Target, a SPOR domain-containing protein from Methyloceanibacter (possibly a single domain of it): MAEPATETEETQEPAEIAALDPVTLPPAANDGSTRYGIEIGSVAKRDELRPLWREYLTKHAALVAGLQPRRVRAPDNRWRLIAGPFANAQDAEGACSLFKRAERPCAATVYAGDAL

Starting binder, an antibody Fv: VH: EVQLQQSGPELVKPGASVKMSCKASGYTFGNFFMNWVKQSHGKSLEWIGRIVDDFDIEFYNQKFKGKATLTVDKSSRTAHMELRSLTSADSALYFCVRPVFFSSSFRDYWGQGTTVTVSS VL: DILLTQSPAILSVSPGERVSFSCRASQSVNLLLHWYQQRTNGSPRLVIKYATTSISGIPSRFSGSGSGTDFTLSINSVESEDIADYYCQQILESPSTFGGGTKLEIK

Computed backbone of the complex, before any changes:
């Protein structure tokens, strides 16, 4: 029986709003060029990134003040929103702690990708 | 070093408009925020609004919608605020503010303030 | 809008005393609260960011504590240069809002 007994649609977990797996940050490059960022969203289509960033600037300005957005294509063909730069991993991790307390998705990462 | 230099004091009549400037040095407006704050007679601080040069963001405190207009001239790195239909209630000290970055190595920056005096 | 209530309106203390400034929010602002110092004829300057984080160039005698709705700025040994008005600001929601301020006087 494939029937969901008590509901009109398949049982679904709530969509994880950009629930991001922890990622080990790479060590800094020897030339001091490594910059860090925070991944603060994941969307299916590239053209959804600018609206997401505008939402941050409008509704969550304190979380993103002074940060610049980048886009990164993930192996699963999704698009990730990266904000930064941060001078070190600790600052990126500190920002994510604040994001998570505000119930916003965040994972520290490398400040990579193309300008949004 | 970021510095915000505001235009000088304004003495104006009721009903007039005033446009003040905030010139930034050492600061790139792209992807940065500029806030504006009103300080009434010595004490009360009120947030007027925010302009972010990229992404066409202008957000106004509802109290100042229709009163204040925020703009940026990116080539001269100058932010402006225009106040229209001035009354004595608009007499105040007005600051432009570059908000603090989360990074511990950065701080906020405030202009020196522009005094607006509306008198008949 | 989130209302911030600062108390007391005036603190009058002797040099070397510990002083605490109170800021209470009408709803939780988590850690999204800043503390500012404004000396006579000066612009405000940030002394504590995000409720508890110190600022480079601000004396270590300044500290912040609290989260949610109740916040405290402390100076653990007041000096005459600390004479100023002190404001809290919530940055959780736009429009951002400030408390009414607390004036610090030195006896």
């Amino acid at each position: 029986m494939a029937e969901p007994a008590t509901e009109t649609e398949e049982t679904q977990e709530p969509a994880e709003i950009a629930a991001l797996d922890p990622v080990t940050l790479p060590p800094a490059a020897n030339d001091g060029s490594t910059r860090y960022g925070i991944e603060i969203g994941s969307v299916a289509k590239r053209d959804e990134l600018r609206p997401l960033w505008r939402e941050y600037l409008t509704k969550h300005a304190a979380l993103v003040a002074g940060l610049q957005p980048r886009r990164v294509r993930a192996p699963d063909n999704r698009w990730r929103l990266i904000a930064g730069p941060f001078a070190n991993a600790q600052d990126a991790e500190g920002a994510c702690s604040l994001f998570k307390r505000a119930e916003r998705p965040c994972a520290a990462t490398v400040y990579a990708g193309d300008a949004l | 070093e970021v510095q915000l230099q505001q235009s000088g004091p304004e003495l104006v009549k009721p009903g007039a408009s005033v446009k003040m400037s905030c010139k930034a040095s050492g600061y790139t407006f792209g992807n940065f925020f500029m806030n504006w704050v009103k300080q009434s007679h010595g004490k009360s601080l009120e947030w007027i609004g925010r302009i972010v040069d990229d992404f066409d963001i202008e957000f106004y405190n509802q109290k100042f919608k229709g009163k204040a207009t925020l703009t940026v001239d990116k080539s001269s790195r100058t932010a402006h605020m225009e106040l229209r239909s001035l009354t004595s209630a608009d007499s105040a000290l007005y600051f432009c503010v570059r908000p603090v970055f989360f990074s511990s190595s950065f701080r906020d920056y405030w202009g020196q303030g522009t005094t607006v005096t509306v008198s008949s | 809008d989130i209302l911030l209530t600062q108390s007391p309106a005036i603190l009058s203390v002797s040099p070397g005393e510990r002083v605490s400034f109170s800021c209470r929010a009408s709803q939780s602002v988590n850690l999204l609260l800043h503390w500012y110092q404004q000396r006579t004829n000066g612009s405000p300057r940030l002394v504590i960011k995000y409720a508890t984080t110190s600022i480079s160039g601000i004396p270590s005698r300044f500290s912040g504590s609290g989260s949610g709705t109740d916040f405290t700025l402390s100076i653990n040994s007041v000096e005459s240069e600390d004479i100023a008005d002190y404001y809290c600001q919530q940055i959780l929601e736009s429009p951002s809002t400030f408390g009414g301020g607390t004036k610090l006087e030195i006896k």

Binder residues are prefixed H: (heavy) or L: (light) and numbered sequentially along each chain. Target residues have no prefix. All complexes were modelled, and every binding outcome is a prediction, not a measurement.

The site comprised a helical stretch from R50 to L63, the following loop and strand through P69, and a second helix bearing A95, L98 and R101. At the start, CDR-H2 lay along the first stretch, CDR-H3 reached A65, G66 and A95, and the light chain covered A62, L98 and R101. Each mutant was compared with its parent, the best design up to that point.

## Mutant 1

The variant with H:N31→Y, H:S104→N and L:N30→Q was predicted to engage the target about as strongly as the parent did. H:N31 had only grazed L67 and Q68, whereas the tyrosine lay against both, reached W53, and hydrogen-bonded to the backbone of V64, G66 and L67. The glutamine, however, lost the hydrogen bond from L:N30 to the R101 backbone, and H:104 stayed out of contact. The extra contacts brought no net gain, and the parent was kept.

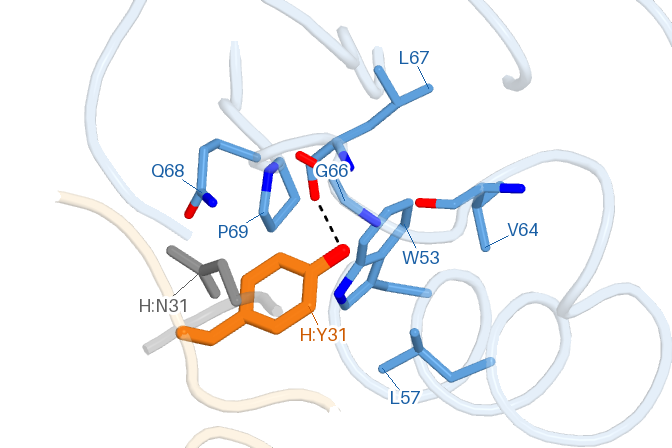
H:N31→Y beside W53 and V64–P69, with the old side chain gray, the new one orange and target residues blue. Throughout, dashed lines are the polar contacts of just the one model drawn; a bond that most other predictions lack is treated as absent in the text.

## Mutant 2

With H:V100→G, H:S103→K and L:N30→R, predicted association deteriorated sharply. No reliable complex emerged, so the new contacts were unknown. The arginine may have brought positive charge too near R101, and the glycine may have loosened CDR-H3, but neither effect was isolated.

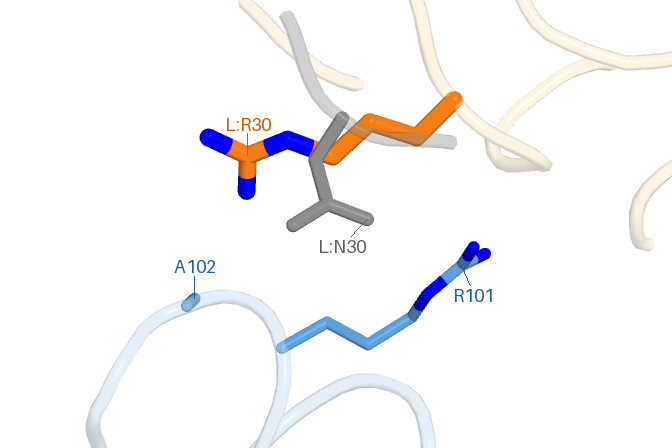
L:N30→R with target residues R101 and A102.

## Mutant 3

Given H:G30→I, H:F55→R and L:Y50→D, computed affinity fell steeply. Again the binder found no dependable placement. H:F55 had nestled among R50, W53, L57, P69 and L116, and L:Y50 had rested against L98. Putting charges in place of both rings probably spoiled these largely nonpolar contacts.

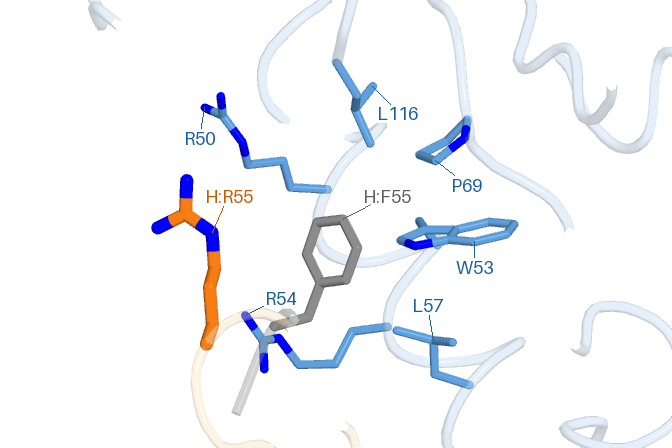
H:F55→R amid R50, W53, R54, L57, P69 and L116.

## Mutant 4

Predicted affinity after L:S94→T stood below the parent's. The serine in CDR-L3 had brushed T58, but the threonine made no lasting contact and the binder shifted. So faint a contact hardly explained the loss, though the added methyl may have been awkward to accommodate.

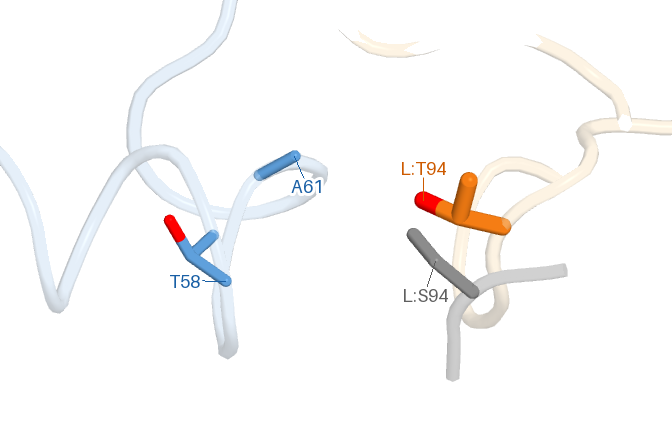
L:S94→T near T58 and A61.

## Mutant 5

As far as modelled binding went, H:F33→L was detrimental. The CDR-H1 ring had spanned L57 and A65, while leucine only skimmed L57. H:F55 also lost its contact with P69. Hydrophobic character alone was apparently insufficient here without the ring's reach.

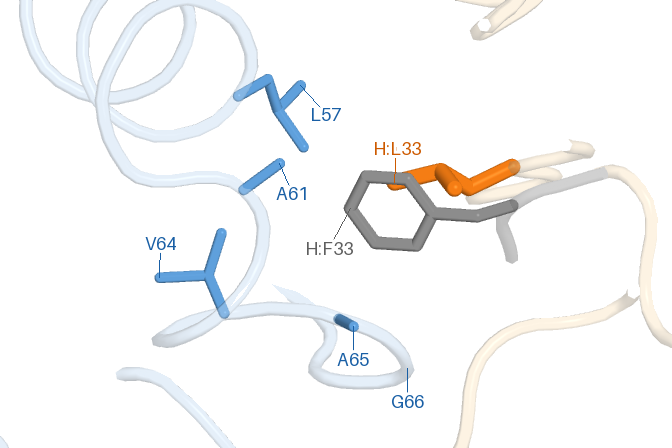
H:F33→L facing L57, A61 and V64–G66.

## Mutant 6

The prediction for H:F102→L was that binding improved. In CDR-H3, the phenylalanine had leaned against G94, A95 and L98. Leucine kept A95, exchanged the others for L63 and F99, and formed a main-chain hydrogen bond with A65. The smaller side chain probably fitted better between the helices, letting the two backbones meet. This mutant became the parent.

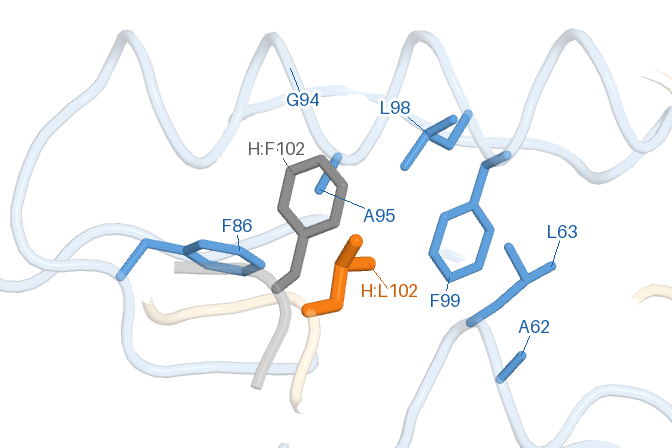
H:F102→L among L63, F86, G94, A95, L98 and F99.

## Mutant 7

The variant with H:D56→I, L:L31→Y and L:L92→V was predicted to engage the target less strongly than the parent did. The tyrosine merely preserved the contact with R101, the valine remained on the fringe of K59, and the isoleucine lost a slight touch on R54. As the binder shifted, H:F33 gained A61, but H:F55 lost L57 and its backbone hydrogen bond to R54. That disturbance plausibly accounted for the decline.

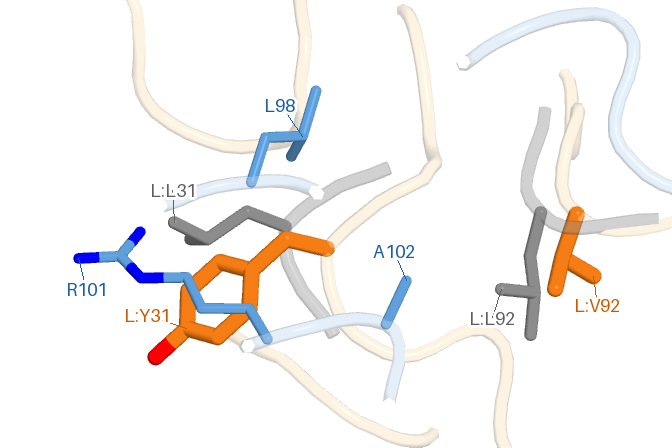
L:L31→Y and L:L92→V, shown with L98, R101 and A102.

## Mutant 8

With H:V100→L, H:F101→W and L:Y50→T, modelled association weakened. Each new residue kept its predecessor's partners: H:100 faintly met A65, H:101 covered A65 and G66, and L:50 touched L98. Nonpolar contacts appeared elsewhere, but H:L102 lost its hydrogen bond with A65. Added bulk in CDR-H3 may have displaced the backbone, although the loss of the light-chain ring could also have mattered.

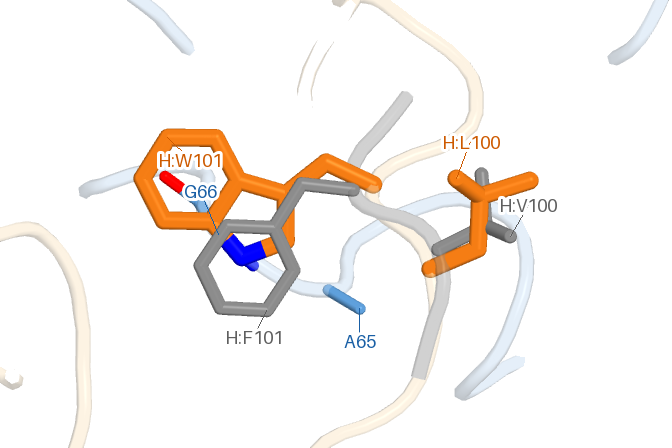
H:F101→W and H:V100→L beside A65 and G66.

## Mutant 9

Given H:R50→T, H:F55→Y and L:N30→R, expected affinity dropped heavily. In the parent, H:R50 hydrogen-bonded to the backbone of L57 and T58, as arginine can do with exposed carbonyls near a helix end. In the mutant the binder moved, neither H:T50 nor H:Y55 held the target, and the H:L102 bond to A65 vanished. A new salt bridge from L:R30 to E103 evidently could not compensate.

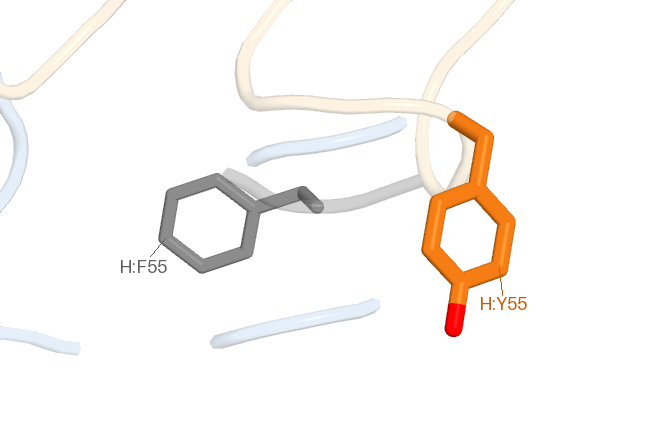
H:F55→Y, with the old binder laid onto the new pose and no target residue near enough to draw.

## Mutant 10

Predicted affinity after H:L102→V, L:Y50→L and L:S94→N stood far below the parent's. Valine retained L63 and A95 but lost F99 and the hydrogen bond with A65, suggesting that it was too short for the position leucine had filled. The light-chain swaps preserved their contacts with L98 and the T58 backbone, while H:R50 lost its bond to T58. The cost could not be assigned to one swap.

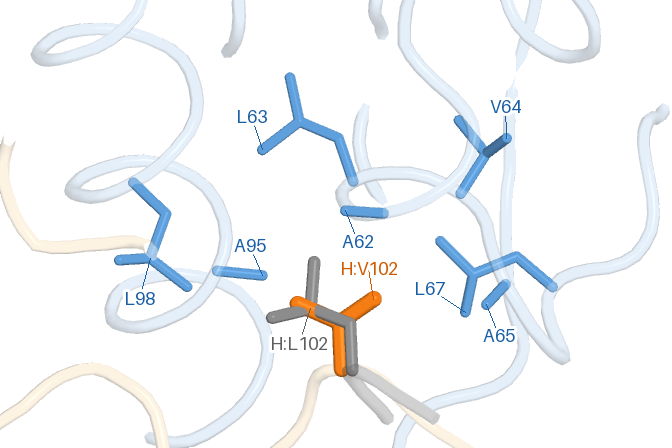
H:L102→V with A62–A65, L67, A95 and L98.

## Mutant 11

For computed binding, H:G30→T, H:F55→W and L:N30→S were together beneficial. Tryptophan kept all the partners of phenylalanine, and its broader ring may have covered them more fully. H:V52 also gained contact with L57. The threonine made no steady contact, and the serine stayed against R101 without the former hydrogen bond. All three swaps passed into the new parent.

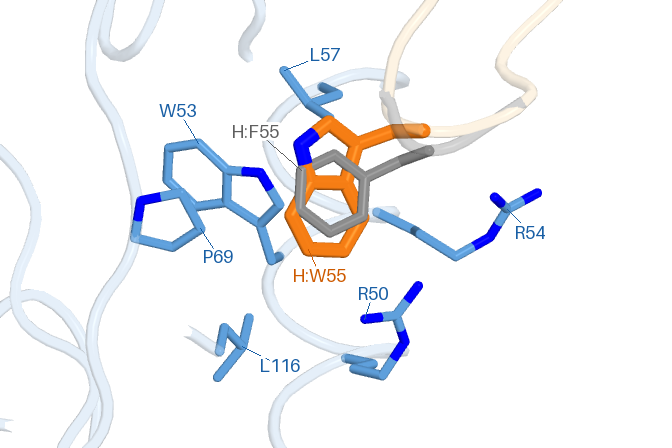
H:F55→W amid R50, W53, R54, L57, P69 and L116.

## Mutant 12

The forecast for H:N31→Y, this time alone, was that binding held steady. A glancing contact with Q68 gave way to packing against G66 and Q68 and hydrogen bonds to the backbone of G66 and L67. As in mutant 1, this brought no clear benefit, perhaps because the new bonds only replaced bonds to water. The asparagine stayed.

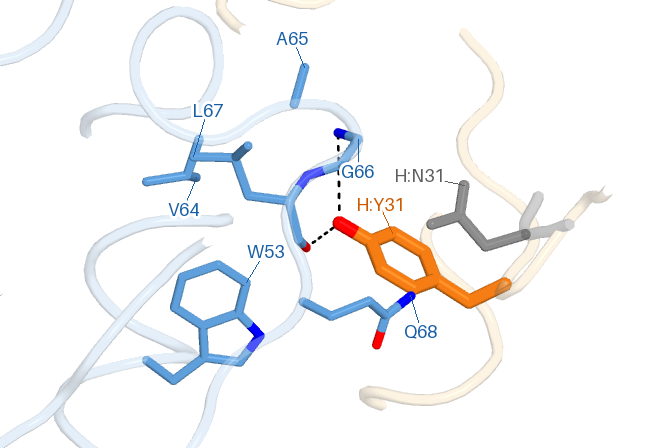
H:N31→Y beside W53 and V64–Q68.

## Mutant 13

The L:E93→S variant was predicted to engage the target about as strongly as the parent did. The glutamate's marginal contact with K59 disappeared, and L:Y50 regained a hydrogen bond to the A62 backbone that it had made in the starting design. The opposite charges had apparently contributed little. The swap was not retained.

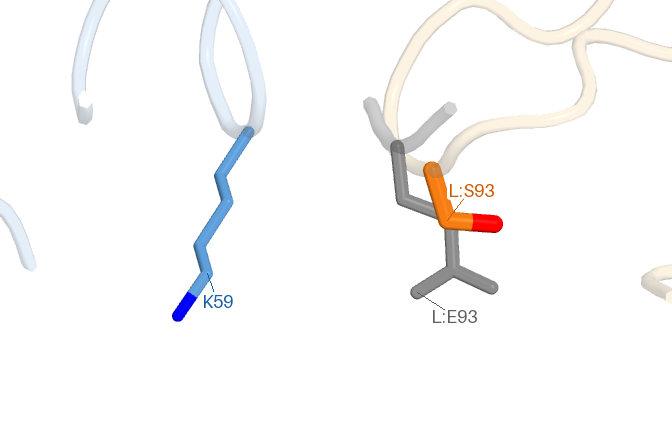
L:E93→S near K59.

## Mutant 14

With H:R107→G, L:I91→V and L:S96→Y, modelled association improved. H:107 remained out of contact, valine kept A62, and tyrosine just reached T58 and K59, which serine had not. Elsewhere, H:N31 hydrogen-bonded to Q68 and L:Y50 to the A62 backbone, while L:S30 lost its packing against R101 and L:L32 lost L63. These small changes offered no clear explanation. The mutant, with all three swaps, became the parent.

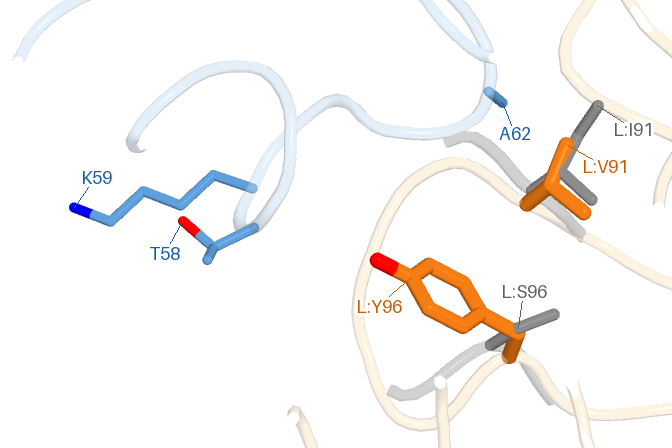
L:I91→V and L:S96→Y with T58, K59 and A62.

## Mutant 15

Given H:I57→V, H:V100→P and H:F101→P, predicted affinity stayed about the same. Valine kept R54 and L57 but gave up T58. H:P100 grazed A65 as before, and H:P101 touched A65 and G66 only lightly. The ring at H:101 thus seemed dispensable, at least when prolines might have stiffened the loop. The parent was kept.

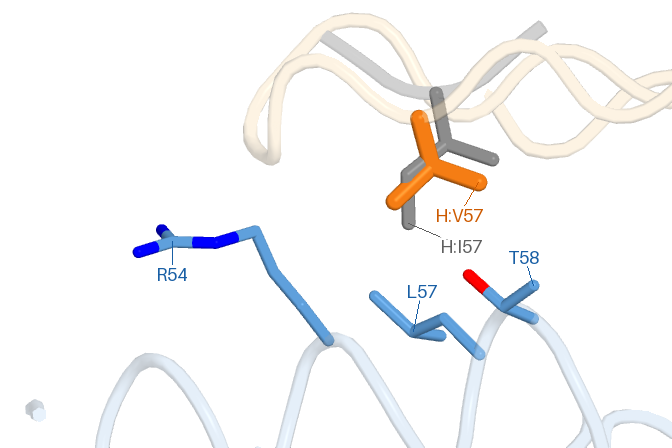
H:I57→V against R54, L57 and T58.

## What the target wanted

The best design was mutant 14, which carried H:G30→T, H:F55→W, H:F102→L, H:R107→G, L:N30→S, L:I91→V and L:S96→Y. It was predicted to bind far better than the starting Fv, through a confidently modelled interface.

Final sequence: VH: EVQLQQSGPELVKPGASVKMSCKASGYTFTNFFMNWVKQSHGKSLEWIGRIVDDWDIEFYNQKFKGKATLTVDKSSRTAHMELRSLTSADSALYFCVRPVFLSSSFGDYWGQGTTVTVSS VL: DILLTQSPAILSVSPGERVSFSCRASQSVSLLLHWYQQRTNGSPRLVIKYATTSISGIPSRFSGSGSGTDFTLSINSVESEDIADYYCQQVLESPYTFGGGTKLEIK

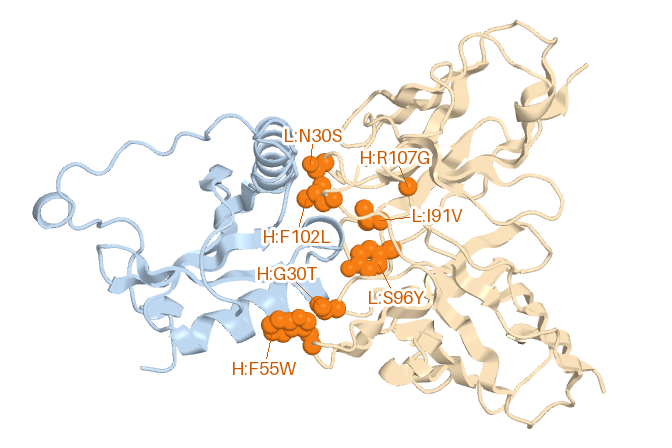
The final complex, with the target pale blue, the binder pale orange and side chains that differ from the start as orange spheres.

The predictions favored leucine at H:102, set against L63 and A95 with its backbone bonded to A65, and phenylalanine over leucine at H:33. Both preferences rested on single swaps. Combined swaps suggested tryptophan or phenylalanine at H:55 for the patch around W53, L57 and P69, arginine at H:50 for the backbone of L57 and T58, and tyrosine at L:50 for A62 and L98. Beside R101, they pointed to a neutral polar residue at L:30.

The predictions disfavored threonine at L:94 and, less certainly, arginine at L:30, arginine or tyrosine at H:55, valine at H:102 and added bulk at H:100 and H:101. Extra contacts at H:31 and the charge at L:93 mattered little. Overall, they favored nonpolar side chains sized to fit while preserving hydrogen bonds to the target's backbone.